The starting design is a 64-residue minibinder that lays two helices against its target, a CID domain-containing protein from leotiomyceta.

Target: MASPVAELEAGLQAMSHLKPPGVSGSRISSITALCVASVQSESVLIQKIYTHFKKTAGDHKLGVLYVVDSVTRKWLERAKSSGQDVDGSATDGTFAAGVHRVTELMPVLMNDIVQSAPENHKEKISKLLDIWEKGQTFPQSMIDSFRTKLATPPVAAFGT

Starting binder: MSEAQRRALRKYESDMEFLRALYEDAAASPEGQEQAMRFLLAKMRQEVEIYRRRMAAIIERERQ

In silico complex, binder last:
Amino acid sequence: MASPVAELEAGLQAMSHLKPPGVSGSRISSITALCVASVQSESVLIQKIYTHFKKTAGDHKLGVLYVVDSVTRKWLERAKSSGQDVDGSATDGTFAAGVHRVTELMPVLMNDIVQSAPENHKEKISKLLDIWEKGQTFPQSMIDSFRTKLATPPVAAFGT
Amino acid sequence: MSEAQRRALRKYESDMEFLRALYEDAAASPEGQEQAMRFLLAKMRQEVEIYRRRMAAIIERERQ
């Protein structure tokens, strides 16, 4: 019998074997359902996703980011329908707590993918920012900072 | 310690453990996660300040 964490890891590993950018709608859907069903383990699930994201090749990081997007938006939907407030006081093991923890992690993921993913993936990342802005998935100030990072060429780092 | 105080402490401990786990994961990576480490340390310091303010507010409310 596989634990939810083991099933998550297996699903993420399977996406690493796909053609870049490592996207599978069916696998993203099944991982999302798993994370919703196992939301009481939200902290560990998010930690495992970060561990996997770090090890993921740059041209496959978009697929992992799509998993994070799908899980977060579904968790947010469930938090809203349950009347939960998404903030740092959310009770552990709730949908709101999971969204809050992803919100804390997302700047780390975004810095990484902007630096390590192929340039032609940036258009798709920009579309995710549009989705998150429209759905208020993350704070507006955070989305604004991500747009700035995405628009800033890395040439500035080479000029020193 | 009141139940509200215990809840706030447990939440702080859980949130800090989560951030510490992410930091240790970044630190173990060979691929230069220095920016992630700096960001996570700043978040952990911020959590201490948030907890201090939250606990003080709880104690003040319970005194009234």

Every structure and every effect on binding described here is computed, not measured.

On the binder's first helix, Lys11, Ser14 and Asp15 meet the target's loop residue Asp92 and nearby Arg101. Binder Phe18, Leu22 and Asp25 follow a helical stretch of the target from Ser43 to Lys54. On the second helix, Phe39 and Leu40 cover target Val108, while Lys43 and Glu47 face target Glu104. Each round makes one swap in the baseline, the best binder so far.

Problem: Would you keep the p.Ala26Leu variant or drop it?

Solution: Drop it; predicted binding suffers. Ala26, on the first helix, only grazes target Tyr50 and Lys54. Leucine rests against both, but the added contact brings no benefit, perhaps because space is tight.

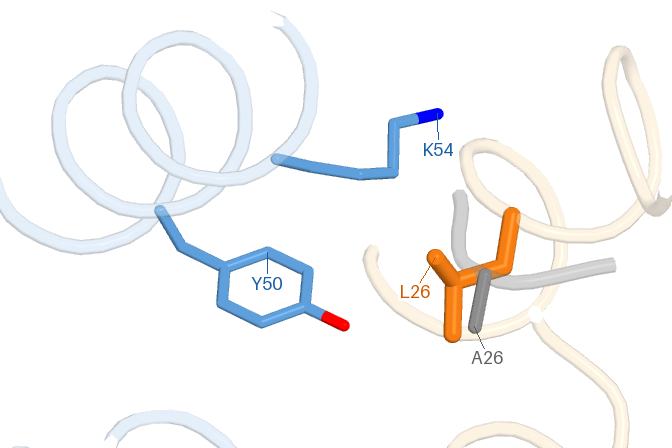
The p.Ala26Leu swap, with the old side chain gray, the new one orange, and target Tyr50 and Lys54 blue. In every panel, a dashed line is a polar contact in that particular model; the text counts only contacts that most of the models share.

Problem: How does predicted affinity change with p.Ala36Trp?

Solution: It falls sharply. Alanine on the second helix scarcely reaches target Tyr50 and Val108. Tryptophan presses against these and Leu105, and hydrogen-bonds to Tyr50. However, binder Asp25 loses its hold on target Tyr50 and Lys54, suggesting that the bulky ring disturbs its surroundings.

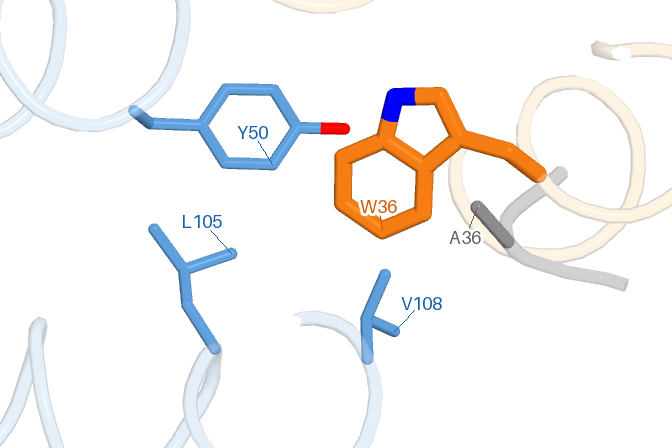
The p.Ala36Trp swap beside target Tyr50, Leu105 and Val108.

Problem: Is complex formation favoured or disfavoured by p.Asp15Pro?

Solution: Strongly disfavoured, in the prediction. Asp15 forms a salt bridge with target Arg101, whereas the proline variant cannot be reliably placed. Proline lacks a backbone amide hydrogen and probably disrupts the first helix.

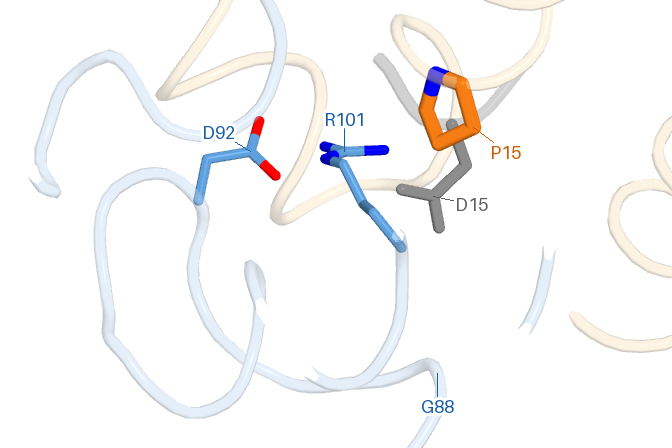
The p.Asp15Pro variant laid onto the baseline pose, near target Gly88, Asp92 and Arg101.

Problem: Is binding preserved in the p.Ala26Trp variant?

Solution: No, predicted binding is greatly reduced. Alanine's light touch on target Tyr50 and Lys54 gives way to an uncertain arrangement. Together with leucine's result, this suggests little room for bulk.

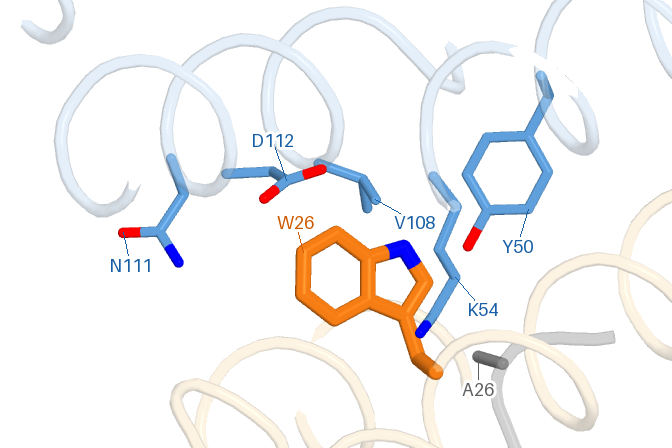
The p.Ala26Trp swap among target Tyr50, Lys54, Val108, Asn111 and Asp112.

Problem: Would you keep p.Glu47Tyr or drop it?

Solution: Keep it; predicted binding improves, and this becomes the baseline. Glu47 holds a negative charge close to target Glu104. Neutral tyrosine instead hydrogen-bonds to target His100 and Glu104, plausibly turning repulsion into attraction. Meanwhile, binder Phe18 trades target Gln47 for Leu105, and binder Asp25 leaves target Tyr50.

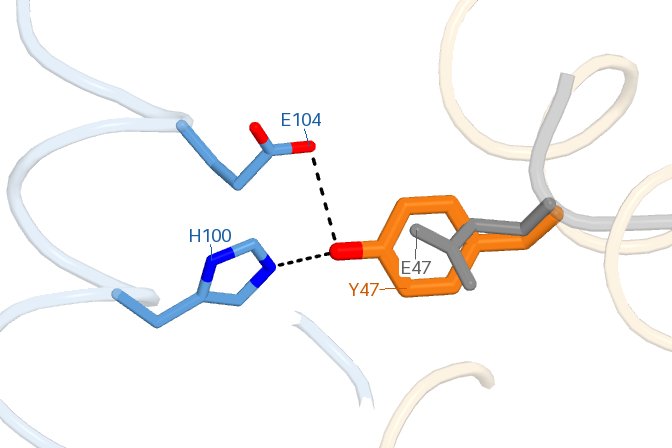
The p.Glu47Tyr swap beside target His100 and Glu104.

Problem: What happens to predicted affinity with p.Lys11Arg?

Solution: It falls steeply. Lys11 forms a salt bridge with target Asp92 and hydrogen-bonds to the backbone of target Ala90. Arginine retains the charge, yet yields no dependable placement. Its broader tip may fit poorly between that loop and the target's positive Arg101.

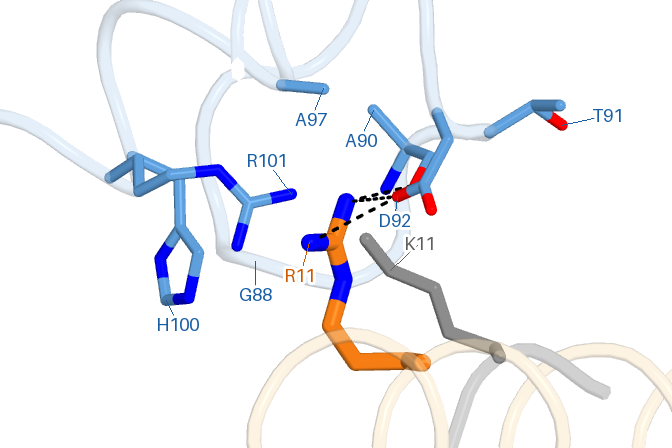
The p.Lys11Arg swap near target Ala90, Asp92 and Arg101.

Problem: Does p.Asp15Gln favour or disfavour complex formation?

Solution: Neither; predicted formation is about the same, and the baseline stands. Glutamine replaces the salt bridge to target Arg101 with a hydrogen bond, while removing a negative charge near target Asp92. These effects may cancel, though other contacts also move: binder Gln33 gains a hydrogen bond to target Tyr50, and binder Tyr47 loses its bond to target Glu104.

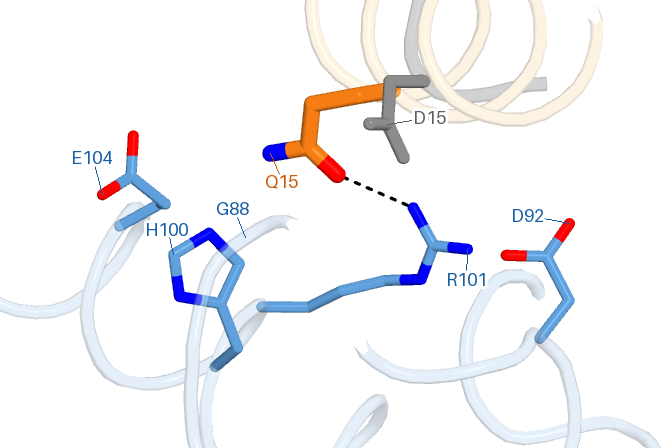
The p.Asp15Gln swap near target Asp92, Arg101 and Glu104.

Problem: Is binding preserved with p.Asp15Asn?

Solution: No, it is predicted to be much weaker. Asparagine also exchanges the salt bridge for a hydrogen bond to target Arg101. Binder Phe39 loses target Pro107, and binder Tyr47 loses its bond to target Glu104. Since glutamine makes similar trades harmlessly, the contacts do not readily explain so large a fall.

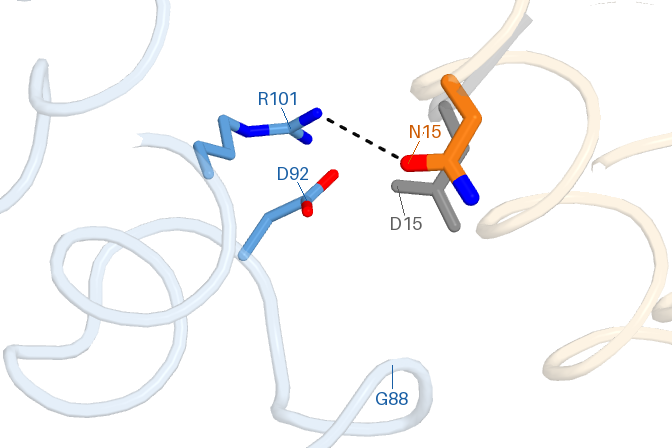
The p.Asp15Asn swap beside target Gly88, Asp92 and Arg101.

Problem: Should we keep or drop p.Lys11Trp?

Solution: Drop it; modelled binding suffers badly, and no convincing complex emerges. Tryptophan cannot replace lysine's salt bridge to target Asp92, and its large ring probably suits this polar loop poorly.

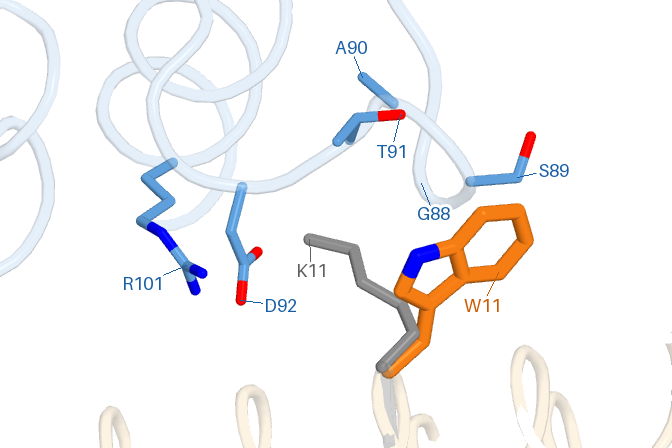
The p.Lys11Trp variant overlaid on the baseline pose, with target Gly88 through Asp92 and Arg101.

Problem: How does predicted affinity respond to p.Lys11Phe?

Solution: It drops a long way, again leaving the binder's position uncertain. Phenylalanine's side chain offers neither a charge for target Asp92 nor a hydrogen bond for target Ala90. With arginine also faring badly, both lysine's shape and its charge seem to matter.

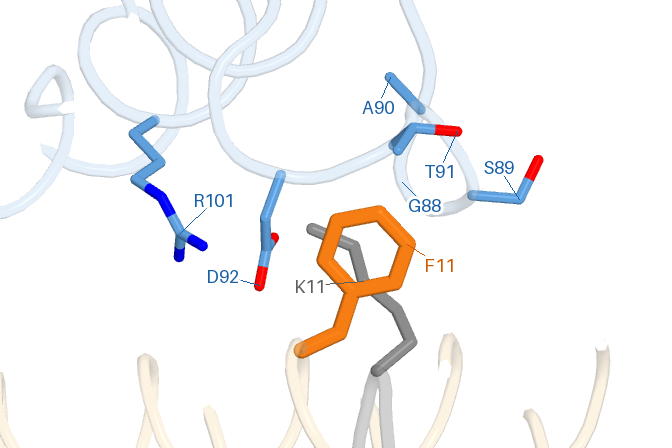
The p.Lys11Phe variant overlaid on the baseline pose, near target Ala90, Asp92 and Arg101.

Problem: Is complex formation favoured or disfavoured by p.Asp25Ile?

Solution: Strongly favoured, by computation, so Ile25 joins Tyr47 in the baseline. Asp25 by now rests only against target Thr51. Isoleucine reaches target Gln47, Tyr50, Thr51 and Lys54, whose ring and carbon-rich segments likely welcome a hydrophobic partner. Binder Phe18 and Ala21 gain contact with target Gln47 as binder Leu22 loses it, and Phe18 leaves target Leu105. The backbone of binder Glu31 also hydrogen-bonds to target Lys54.

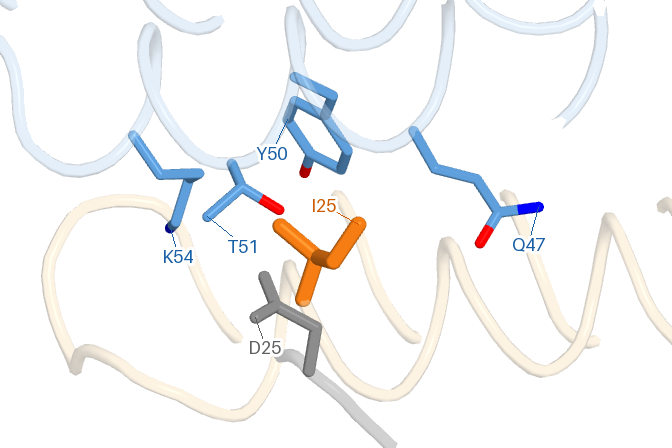
The p.Asp25Ile swap among target Gln47, Tyr50, Thr51 and Lys54.

Problem: Does the p.Leu22Tyr variant preserve binding?

Solution: No, expected binding is far lower. Leu22, on the first helix, nestles against target Tyr50 and Leu105. The tyrosine variant has no trustworthy fit, possibly because its longer, polar-tipped side chain crowds this hydrophobic spot.

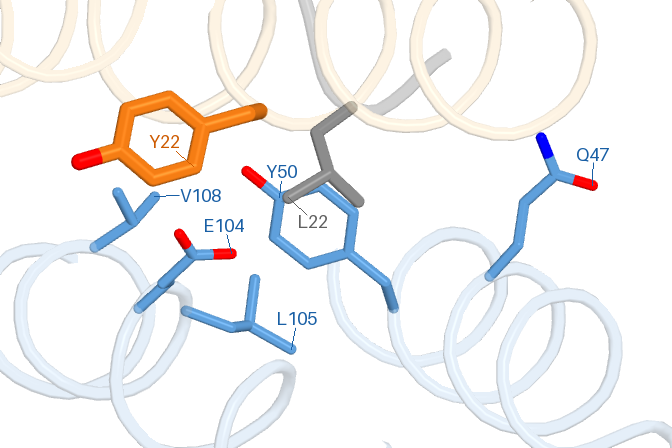
The p.Leu22Tyr swap near target Gln47, Tyr50, Leu105 and Val108.

Problem: Would you keep or drop p.Ala26Glu?

Solution: Drop it; predicted binding suffers heavily. Where alanine hardly makes contact, glutamate hydrogen-bonds to target Tyr50 and forms a salt bridge with target Lys54. But the binder shifts: although its second helix gains contacts, its Phe18 loses target Ser43 and its Ile25 loses target Gln47. Making room at position 26 apparently costs more than the new bonds repay.

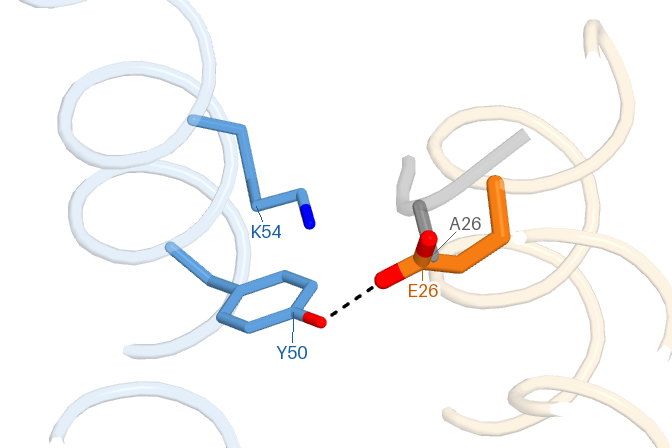
The p.Ala26Glu swap beside target Tyr50 and Lys54.

Problem: What change in predicted affinity follows p.Phe18Leu?

Solution: A large fall. Phe18 spreads across target Ser43, Ile46, Gln47 and Arg101, while the leucine variant cannot be positioned with confidence. Leucine is also hydrophobic, but presumably lacks the reach and flat face to span this patch.

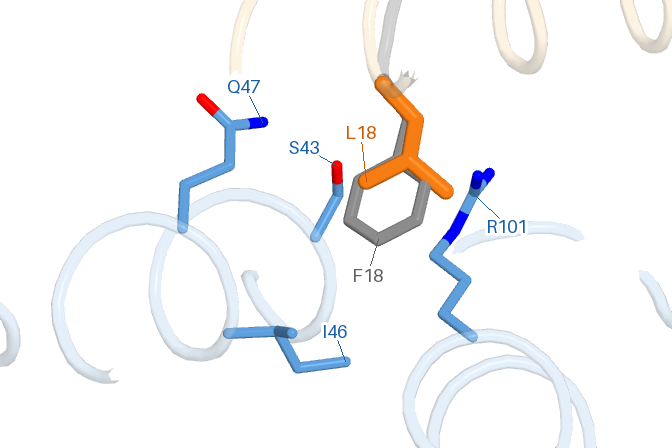
The p.Phe18Leu variant laid onto the baseline pose, with target Ser43, Ile46, Gln47 and Arg101.

Problem: With Ile25 now in the baseline, does p.Asp15Asn favour or disfavour complex formation?

Solution: Neither; predicted formation is essentially unaffected, and Asp15 stays. Asparagine gives up the salt bridge but hydrogen-bonds to target Arg101 and the backbone of target Gly88. Binder Arg54 gains a hydrogen bond to target Ser89, while binder Ser29 loses its bond to target Lys54. The contrast with the earlier round suggests that a swap's effect can depend on the surrounding design.

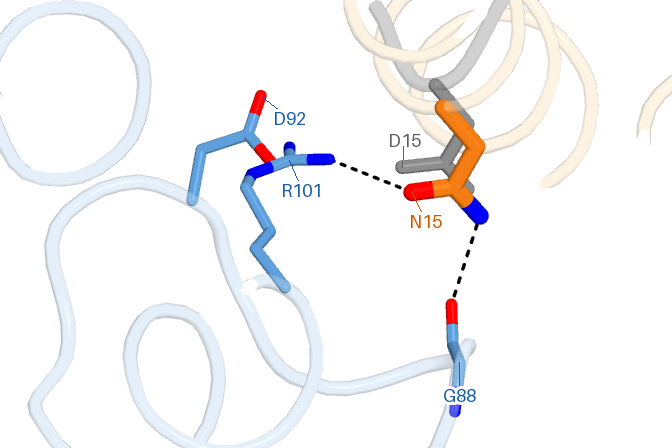
The p.Asp15Asn swap with target Gly88, Asp92 and Arg101.

Problem: Is binding preserved in the p.Gln35Glu variant?

Solution: Yes, predicted binding is essentially preserved, and the baseline remains. Gln35, on the second helix, lies against target Asn111 and hydrogen-bonds to target Gln115. Glutamate bonds to Asn111 instead, and binder Ser29 loses its bond to target Lys54. This polar patch seems to accept either side chain.

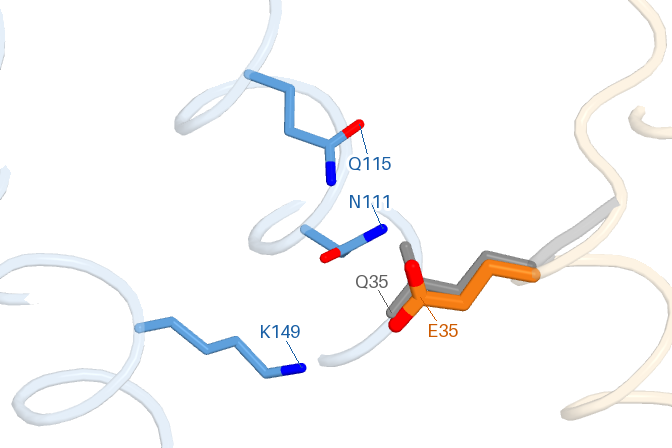
The p.Gln35Glu swap near target Asn111, Gln115 and Lys149.

Problem: Would you keep p.Leu40Phe or drop it?

Solution: Either way; predicted binding hardly shifts, so Leu40 stays. Phenylalanine retains leucine's contact with target Val108 and adds target Tyr50. There appears to be room for the ring, but little reward for filling it.

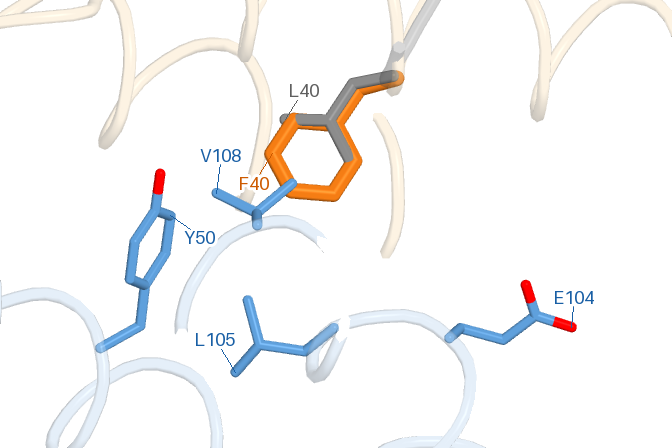
The p.Leu40Phe swap among target Tyr50, Glu104, Leu105 and Val108.

The best design overall is p.Asp25Ile + p.Glu47Tyr, with a confidently modelled interface and far better predicted binding than the start.

Final binder: MSEAQRRALRKYESDMEFLRALYEIAAASPEGQEQAMRFLLAKMRQYVEIYRRRMAAIIERERQ

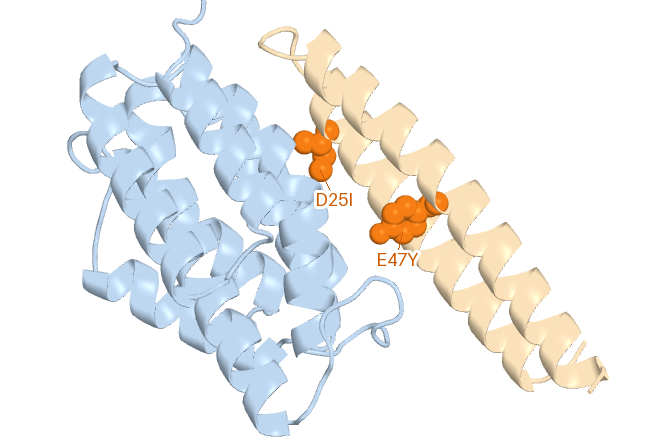
The final complex, with the target pale blue, the binder pale orange, and binder Ile25 and Tyr47 as orange spheres.

What, then, does this target want? The predictions favour a hydrophobic stripe on the binder's first helix: aromatic Phe18 followed by aliphatic Leu22 and Ile25, covering the target surface around Ile46, Tyr50 and Leu105. They favour lysine at binder position 11 for the target's Asp92 loop, and a neutral hydrogen-bonding tyrosine at 47 opposite target His100 and Glu104. Binder Phe39 and Leu40 supply hydrophobic cover for target Val108.

There is some latitude in the binder: position 40 accepts phenylalanine, and 35 accepts glutamate. Position 15 suits a polar partner for target Arg101, with aspartate or glutamine serving and asparagine inconsistent. The predictions argue against proline at 15, arginine or aromatics at 11, leucine at 18, tyrosine at 22, acidic side chains at 25 and 47, and enlarging Ala26, even when the larger residue makes new contacts.